# Binding a YesN/AraC family response regulator

The binder covers a surface of helices and loops where hydrophobic side chains lie among histidines, lysines and arginine. This surface belongs to the target, a YesN/AraC family two-component response regulator from Bacteroidota. The binder is a three-helix miniprotein of 70 residues. All structures and changes in binding described here come from computation, not measurement.

Target sequence: MNIELFLNYCVRFYERQFITRADVNRSNIEKFENLLKDYFHSDKPQTIGLPTVSYCAEQLHLSSNYFGDMVKKETGKTAMEYIHLKVMDIAKERVLDTSRSISEIAYDLGFKYPHHFTRVFKKSTGYTPNKYRTLN

Starting binder: SDAFYDYYFFFAQNAASLPGDVRAMFGAIDAILPEQGVEDPDDIDEEQLTPEQRRYWRRYRRLWRRLFRQ

Predicted starting complex, target first:
Amino acid sequence: MNIELFLNYCVRFYERQFITRADVNRSNIEKFENLLKDYFHSDKPQTIGLPTVSYCAEQLHLSSNYFGDMVKKETGKTAMEYIHLKVMDIAKERVLDTSRSISEIAYDLGFKYPHHFTRVFKKSTGYTPNKYRTLN
Amino acid sequence: SDAFYDYYFFFAQNAASLPGDVRAMFGAIDAILPEQGVEDPDDIDEEQLTPEQRRYWRRYRRLWRRLFRQ
């Protein structure tokens, strides 16, 4: 598959992540938050990577459509945005541990490619991980 | 803006299923960065790259320009 076809796939896949529904379930959003917390206190990031929207929906025994609508309704964000923000909250805390390299932290969070972590972190915080570490 | 984040998270979440040439490209970027002492791919100095590294880096740059229409 060439890069151009891969890009078109990525755009269509990204667009399909947006789901809208009127369902509200406060208990399920609390379960989602706990799922993410438990995920990053386990060895799963190192073994299977970052948590996906489909993984989270499956673990909560919800259809992907219902899960996406519930997260959007309760938080105003897509499920992917919500996961992103939670990963970055954890990353900010771990980056402050100067005994670990930025690459080690990236791998421990489930990133396969450290520069992906660096770019996402900089976009989220305004600083590269190393710069953030020196400001705090 | 938000699309930029989501594509990076998409690649991170789906790393195991990415095509081999995309994985090789991302691996090449991670090899170049420490060689140049830079942390951000936007700071890569193209003039210091070998011909092979430059091919990977130009593919990488085109990928992101295409996704974000830059």
């Amino acid at each position: 598959m060439n890069i151009e076809l891969f890009l078109n796939y990525c755009v269509r896949f990204y667009e399909r992540q947006f789901i809208t529904r009127a369902d509200v379930n406060r208990s399920n959003i609390e379960k989602f938050e706990n799922l993410l917390k438990d995920y990053f206190h386990s060895d799963k990031p190192q073994t299977i990577g970052l948590p996906t929207v489909s993984y989270c929906a499956e673990q909560l025994h919800l259809s992907s459509n219902y899960f996406g609508d519930m997260v959007k309704k309760e938080t105003g964000k897509t499920a992917m945005e919500y996961i992103h923000l939670k990963v970055m909250d954890i990353a900010k805390e771990r980056v402050l541990d100067t005994s670990r390299s930025i690459s080690e932290i990236a791998y421990d969070l489930g990133f396969k490619y450290p520069h992906h972590f660096t770019r996402v972190f900089k976009k989220s915080t305004g600083y590269t991980p190393n710069k953030y570490r020196t400001l705090n | 803006s938000d699309a930029f984040y989501d594509y990076y998270f998409f690649f991170a979440q789906n790393a195991a299923s990415l095509p081999g040439d995309v994985r090789a490209m991302f691996g090449a970027i991670d090899a170049i960065l420490p060689e140049q002492g830079v942390e951000d791919p936007d700071d890569i100095d193209e003039e210091q790259l070998t011909p092979e590294q430059r091919r990977y880096w130009r593919r990488y740059r085109r990928l992101w320009r295409r996704l974000f229409r830059q």

Each step mutates the parent sequence, the best design so far. Mutations are carried forward only where stated.

## Helix 1 and the contacts beyond it

Step 1. Can you say whether the binder is predicted to attach better after Y7A/V22R/D40L?

Result: No, it is predicted to attach far less well. In the parent, binder Tyr7 rests on target Val11 and Tyr14, binder Val22 meets target Phe6, and binder Asp40 forms a salt bridge with target Lys122. The variant cannot be placed reliably. Losing a ring, putting a charge at a hydrophobic contact and removing an acid could each contribute.

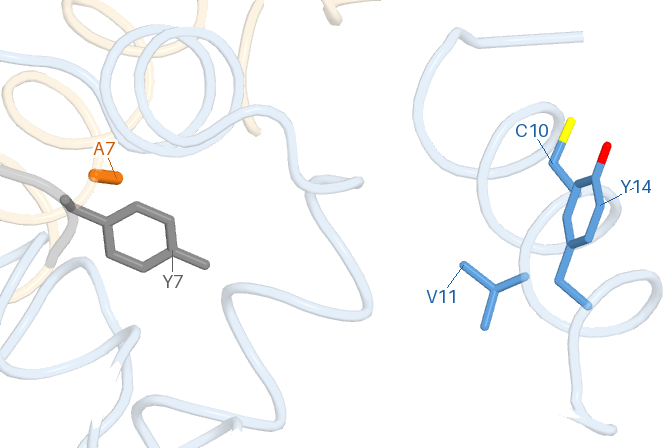
Y7A near target Cys10, Val11 and Tyr14, with the old side chain gray, the new one orange and target residues blue. Dashes in these pictures mark polar contacts in a single prediction; the text goes by what most predictions agree on, which may be fewer bonds.

Step 2. Does F4Q/F26W make this a weaker binder in the prediction?

Result: Yes, it is predicted to be weaker. Binder Phe4 lies against target Lys123, which glutamine only grazes. On helix 2, binder Trp26 keeps the contacts with target Tyr113, His115 and His116. Reduced packing along the lysine may matter, though the bulkier tryptophan could also carry a cost.

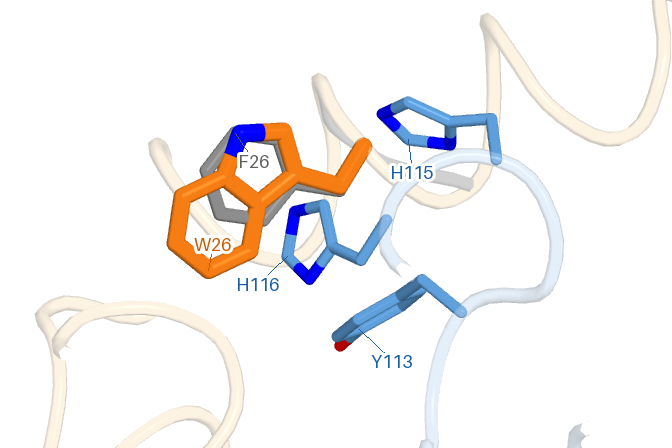
F26W beside target Tyr113, His115 and His116.

Step 3. Would F10L/E39L hurt the binder's modelled grip?

Result: Yes, modelled binding weakens greatly. The parent's Phe10 contacts target Cys10 and Phe13, while its loop residue Glu39 hydrogen-bonds to target Thr128 and Asn130. A leucine side chain cannot make those bonds, but the variant's placement is too uncertain to show what happens.

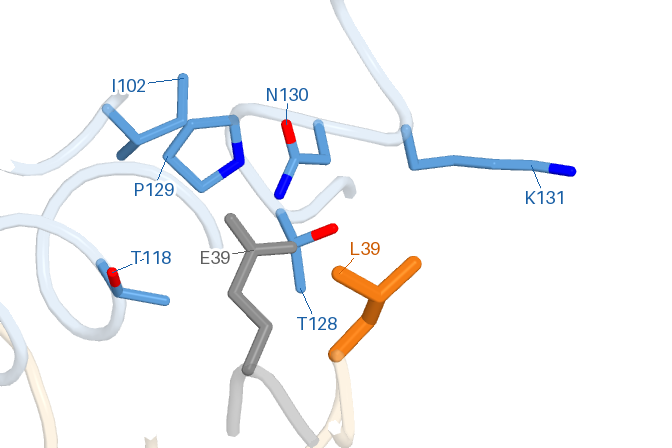
E39L laid onto the parent's pose, near target Thr118, Thr128 and Asn130.

Step 4. True or false: D6Y/E39N strengthens predicted binding.

Result: False; predicted binding gets much weaker. The parent's Asp6 hydrogen-bonds to target Tyr14 and touches target Met80, close to the like charge of target Glu81. Asparagine is shorter than binder Glu39 and may not reach its partners. Without a dependable model of this complex, neither mutation can be singled out.

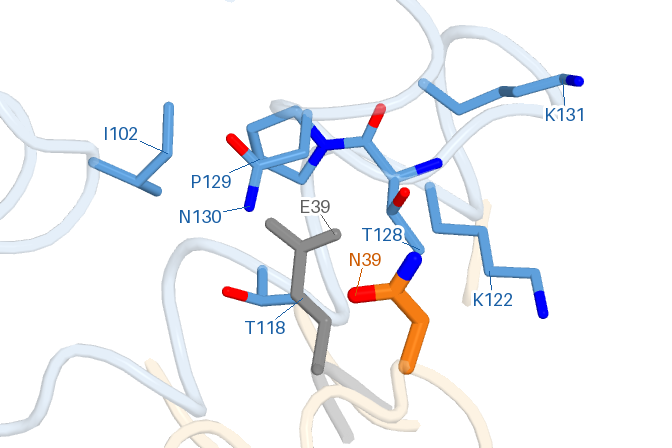
E39N laid onto the parent's pose, near target Thr118, Thr128 and Asn130.

Step 5. Is the binder expected to attach better after S1N/A15L/L63F?

Result: No, it is expected to attach less well. Binder Leu15 reaches target Tyr113 as well as Lys112. However, binder position 63 on helix 3 loses its contact with target Leu7, and binder position 1 no longer brushes target Lys123. The added packing apparently fails to compensate.

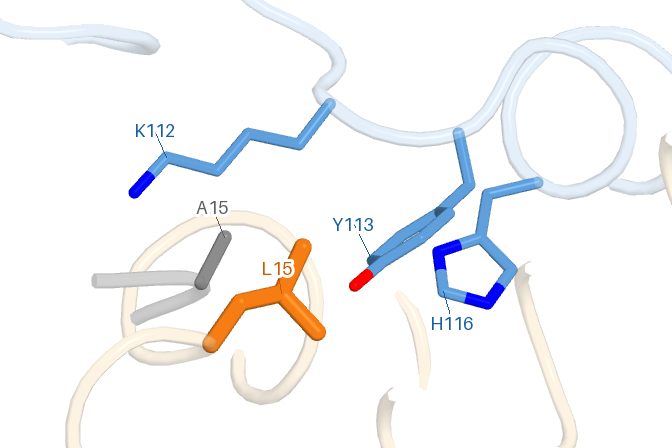
A15L beside target Lys112, Tyr113 and His116.

## The packing faces of helices 1 and 2

Step 6. Does Y5L/F9L/F11L make the computed binding weaker?

Result: No, computed binding is stronger, and this variant becomes the parent sequence. Binder Leu5 keeps target His84 and Lys123 and gains Val120, giving up a hydrogen bond to the backbone of target Ser124. Binder Leu9 keeps target Leu50 and His84, trading Val87 and Val120 for Met80. Binder Leu11 leaves target Phe6 and just reaches His116.

Leucine stays hydrophobic with less bulk than an aromatic ring, which may let helix 1 settle better. The credit belongs to the three mutations together.

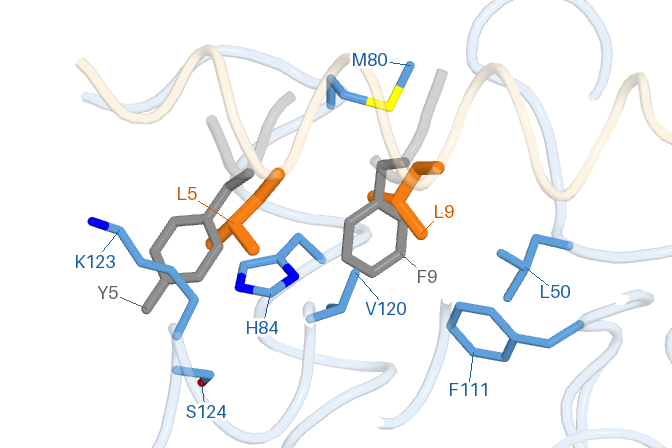
F9L and Y5L among target Leu50, Met80, His84, Val120 and Lys123.

Step 7. Would A12F/F26Y/I29L hurt the predicted grip?

Result: Yes, predicted binding falls sharply. The parent's small Ala12 sits against target Phe111. On helix 2, its Phe26 and Ile29 both meet target His115, with the ring also touching target Tyr113 and His116. Crowding is plausible, but the variant has no trustworthy bound structure to confirm it.

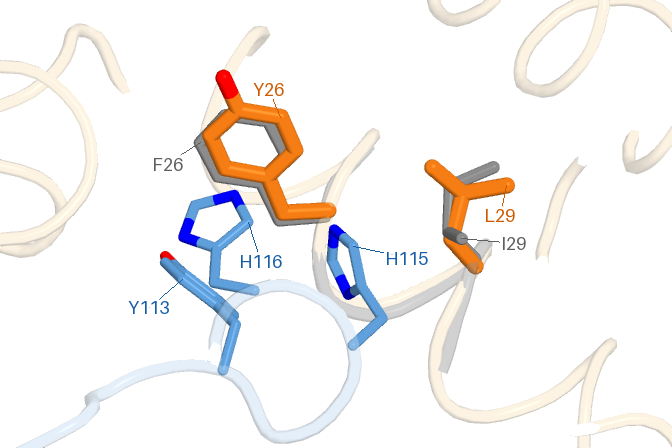
F26Y and I29L beside target Tyr113, His115 and His116.

Step 8. True or false: A16N/Q48K strengthens modelled binding.

Result: False; modelled binding is essentially unchanged. Neither original residue holds a lasting contact. Binder Asn16 on helix 1 only skims target Lys112, and binder Lys48 in the loop finds no partner. Binder Leu11 settles against target His116 without evident benefit.

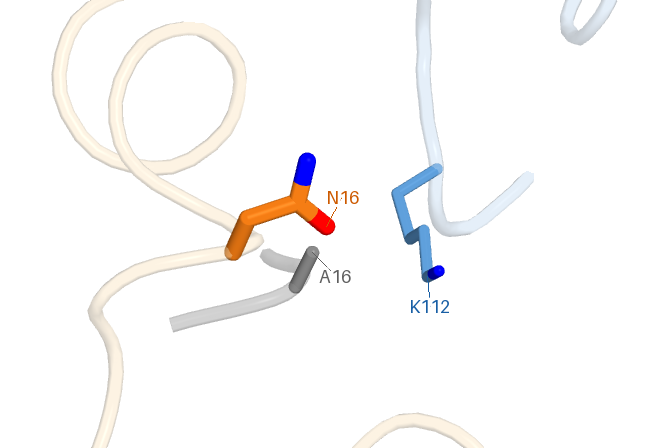
A16N near target Lys112.

## Around target Arg119 and Lys123

Step 9. Can you tell whether F4E/Q48K/Y60H is predicted to improve attachment?

Result: No, predicted attachment is poorer. Binder Glu4 keeps the contact with target Lys123 and forms salt bridges to it and target Arg119. On helix 3, binder His60 loses tyrosine's hydrogen bond to target Arg119 and most of its contact with target His115. Exposed salt bridges compete with water and may not repay these losses.

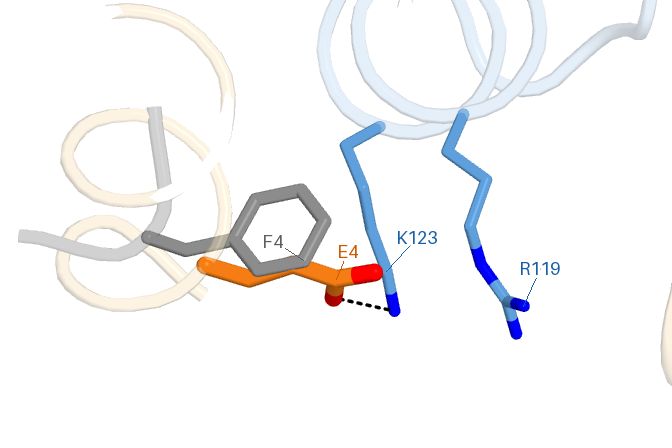
F4E beside target Arg119 and Lys123.

Step 10. Does F4V/L9M/A12Y make a weaker binder in the model?

Result: Yes, modelled binding is weaker. Binder Val4 loses target Lys123, and binder Met9 exchanges target Leu50 for Ile83. Binder Tyr12 keeps target Phe111 and adds Leu50, His116 and Val120, with a hydrogen bond to the His116 backbone. These gains may be offset by lost packing or by the cost of fitting a large ring.

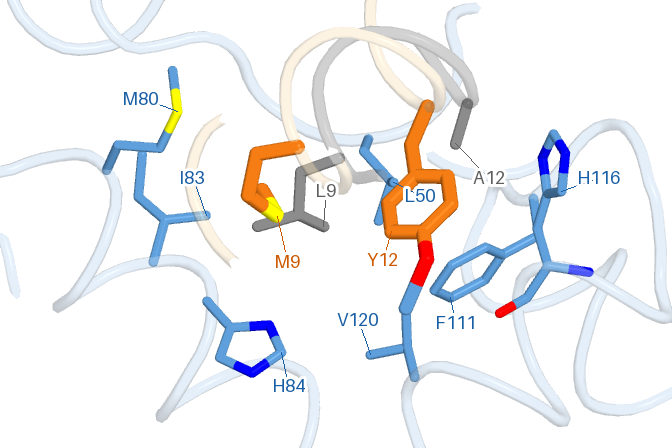
A12Y and L9M among target Leu50, Met80, Ile83, Phe111 and His116.

Step 11. Would F4D/P41T/W64M be expected to hurt the grip?

Result: Yes, it is expected to weaken binding. Binder Asp4 forms a salt bridge with target Lys123, but binder Thr41 retains little of proline's contact with target His115 and Arg119. That arginine also loses its packing with binder Trp64 and its hydrogen bond to binder Tyr60, and the binder shifts. Looser support around the arginine is a plausible cause.

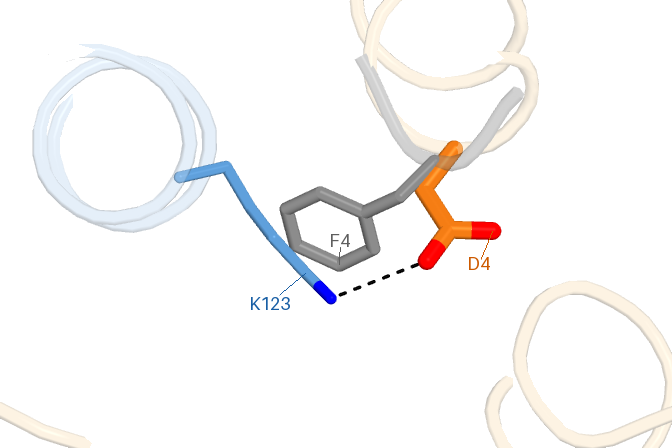
F4D near target Lys123, with the old binder laid onto the new pose.

## Helix 1 near target Glu81, and the interface rim

Step 12. True or false: D6Y/A16N strengthens computed binding.

Result: True, computed binding improves, and both mutations join the parent sequence. Binder Tyr6 keeps aspartate's contact with target Met80 and also lies against target Glu81, hydrogen-bonding to it. Binder Asn16 again only skims target Lys112.

A neutral hydrogen-bond donor should suit a glutamate neighbour better than another acid does, although neither mutation is tested alone. D6Y also appears in step 4, so the loss there may reflect E39N or the different parent.

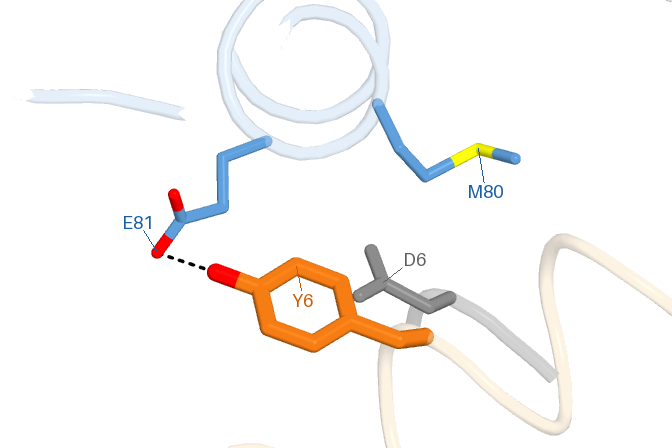
D6Y beside target Met80 and Glu81.

Step 13. After N14H/G27A, is the binder predicted to attach better?

Result: No, it is predicted to attach less well. Binder position 14 has no stable target contact before or after, and binder position 27 on helix 2 stays at the fringe of target Tyr113. The contacts do not explain the loss.

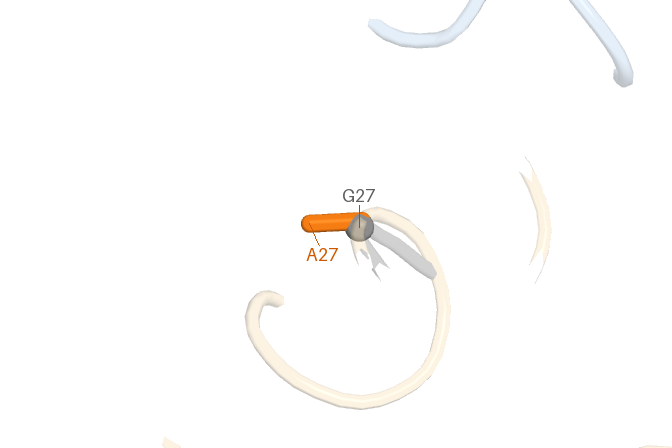
G27A with the old binder laid onto the new pose and no target residue close enough to draw.

## Around target Tyr113, His115 and Arg119

Step 14. Does F4E/M25I/Y60H weaken predicted binding?

Result: Yes, predicted binding is far weaker. The parent's Phe4 now lies along target Arg119 and Lys123, and glutamate makes salt bridges with both. Binder His60 loses tyrosine's hydrogen bonds to target His115 and Arg119, while binder position 25 stays off the interface. As in step 9, charge pairing seems unable to offset the other changes.

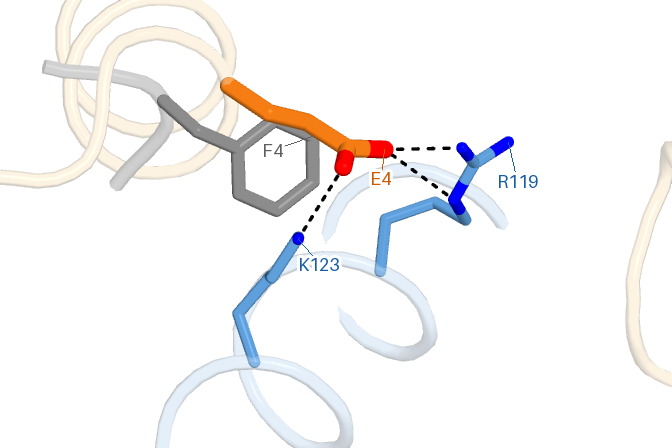
F4E with target Arg119 and Lys123.

Step 15. Would G27A/Y60H hurt the computed grip?

Result: Yes, computed binding weakens greatly. Binder Ala27, like glycine, hardly reaches target Tyr113. Binder His60 keeps a hydrogen bond to target His115 but not Arg119, and binder Leu5 loses target Val120. Histidine may be too short to bridge the partners that tyrosine does.

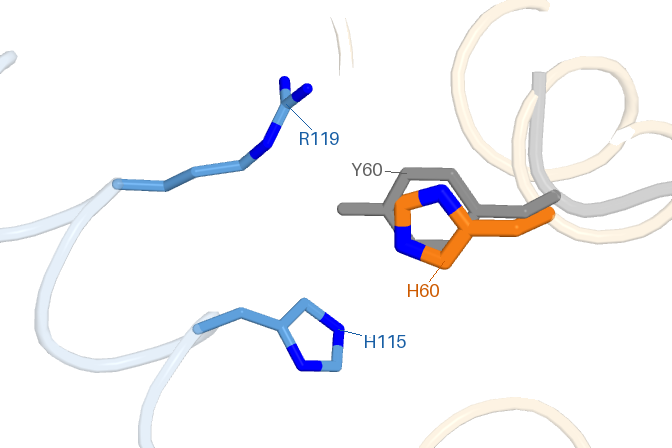
Y60H beside target His115 and Arg119.

Step 16. True or false: G27A/P34A is expected to strengthen binding.

Result: False; binding is expected to get weaker. Neither helix 2 position has much target contact before or after. Elsewhere, binder Leu33 gains target His115 and binder Leu5 loses target Val120. Replacing glycine and proline could alter the backbone's preferred shape, but the contacts give no clear reason.

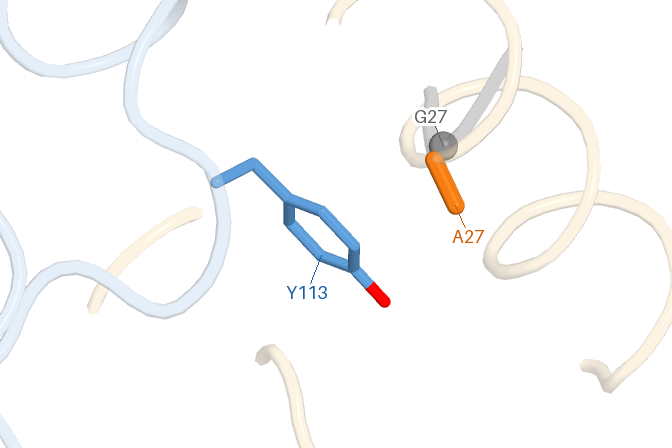
G27A near target Tyr113.

Step 17. Can you say whether modelled attachment is better after F4E/Y60H?

Result: No, modelled attachment is worse. Binder Glu4 pairs only with target Lys123, binder His60 lacks tyrosine's hydrogen bonds, and binder Pro41 loses target Arg119. A new hydrogen bond from binder Asn16 to target Lys112 does not rescue it. The milder loss than in step 14 suggests that M25I adds a cost there despite lying off the interface.

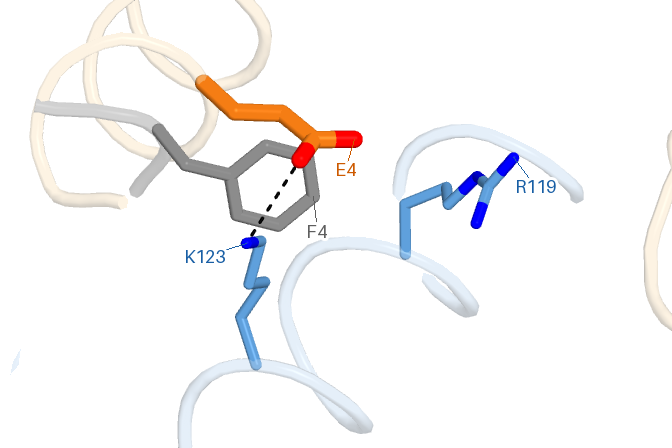
F4E near target Arg119 and Lys123.

Step 18. Does P41T/R59L/Y60H make a weaker binder in the prediction?

Result: Yes, it is predicted to be much weaker. Binder Thr41 and His60 both keep target His115 but let go of target Arg119. Binder position 59 has no lasting contact either way. Binder Tyr6 gains a hydrogen bond to target Thr78, yet support for the arginine may matter more.

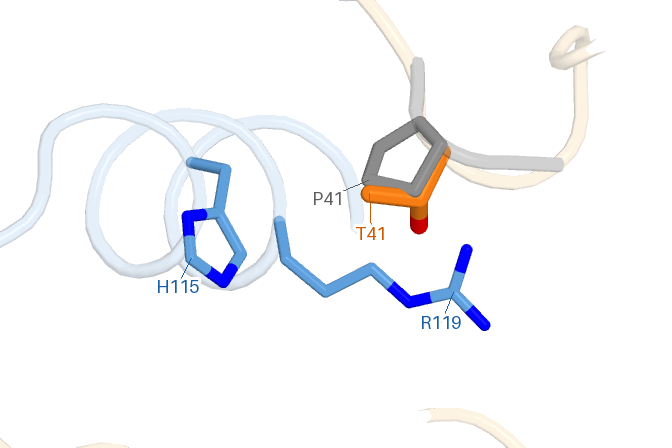
P41T beside target His115 and Arg119.

Step 19. Would F4E/A24E hurt the predicted grip?

Result: Yes, predicted binding drops steeply. Binder Glu4 trades the ring's packing against target Arg119 and Lys123 for a salt bridge to the arginine, which binder Trp64 no longer touches. Binder position 24 on helix 2 stays off the interface. Lost aromatic packing fits the outcome, though A24E may contribute.

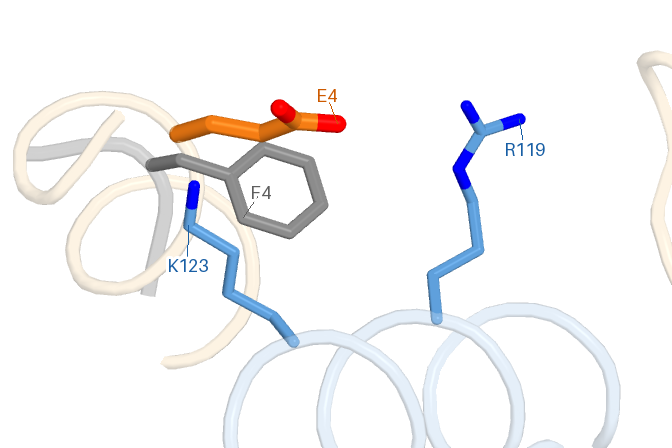
F4E alongside target Arg119 and Lys123.

## The whole interface

The best design is the parent sequence from step 12, carrying Y5L/D6Y/F9L/F11L/A16N. It is predicted to bind better than the start, and its interface is modelled with confidence.

Final binder: SDAFLYYYLFLAQNANSLPGDVRAMFGAIDAILPEQGVEDPDDIDEEQLTPEQRRYWRRYRRLWRRLFRQ

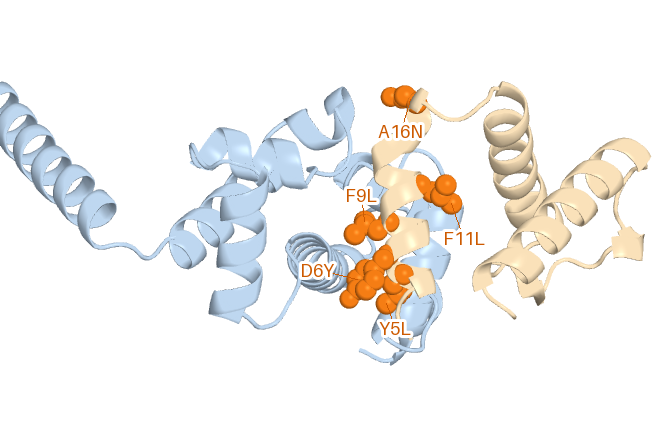
The final complex, with the target pale blue, the binder pale orange and side chains that differ from the start as orange spheres.

Because every step combines mutations, lessons about single positions are inferences. On binder helix 1, the predictions favor leucines at 5, 9 and 11 as a set, with the first two meeting the target around His84. They also favor binder Tyr6 beside target Met80 and Glu81, and a small binder Ala12 against target Phe111. Binder Tyr8 and Gln13 add contacts but are never varied.

Around target His115, Arg119 and Lys123, the predictions favor keeping the binder's rings and hydrophobic side chains: Phe4, Phe26, Ile29, Pro41, Trp64 and the hydrogen-bonding Tyr60. The best design also retains its acids, with binder Asp30 at target His115, binder Glu39 at target Thr128 and Asn130, and binder Asp40 and Asp42 at target Lys122 and Arg119, respectively.

The changes to avoid are those seen only in variants predicted to bind worse: replacing binder Phe4, even with an acid that forms salt bridges, putting a large ring at binder position 12, or giving up binder Gly27, Glu39, Pro41 or Tyr60.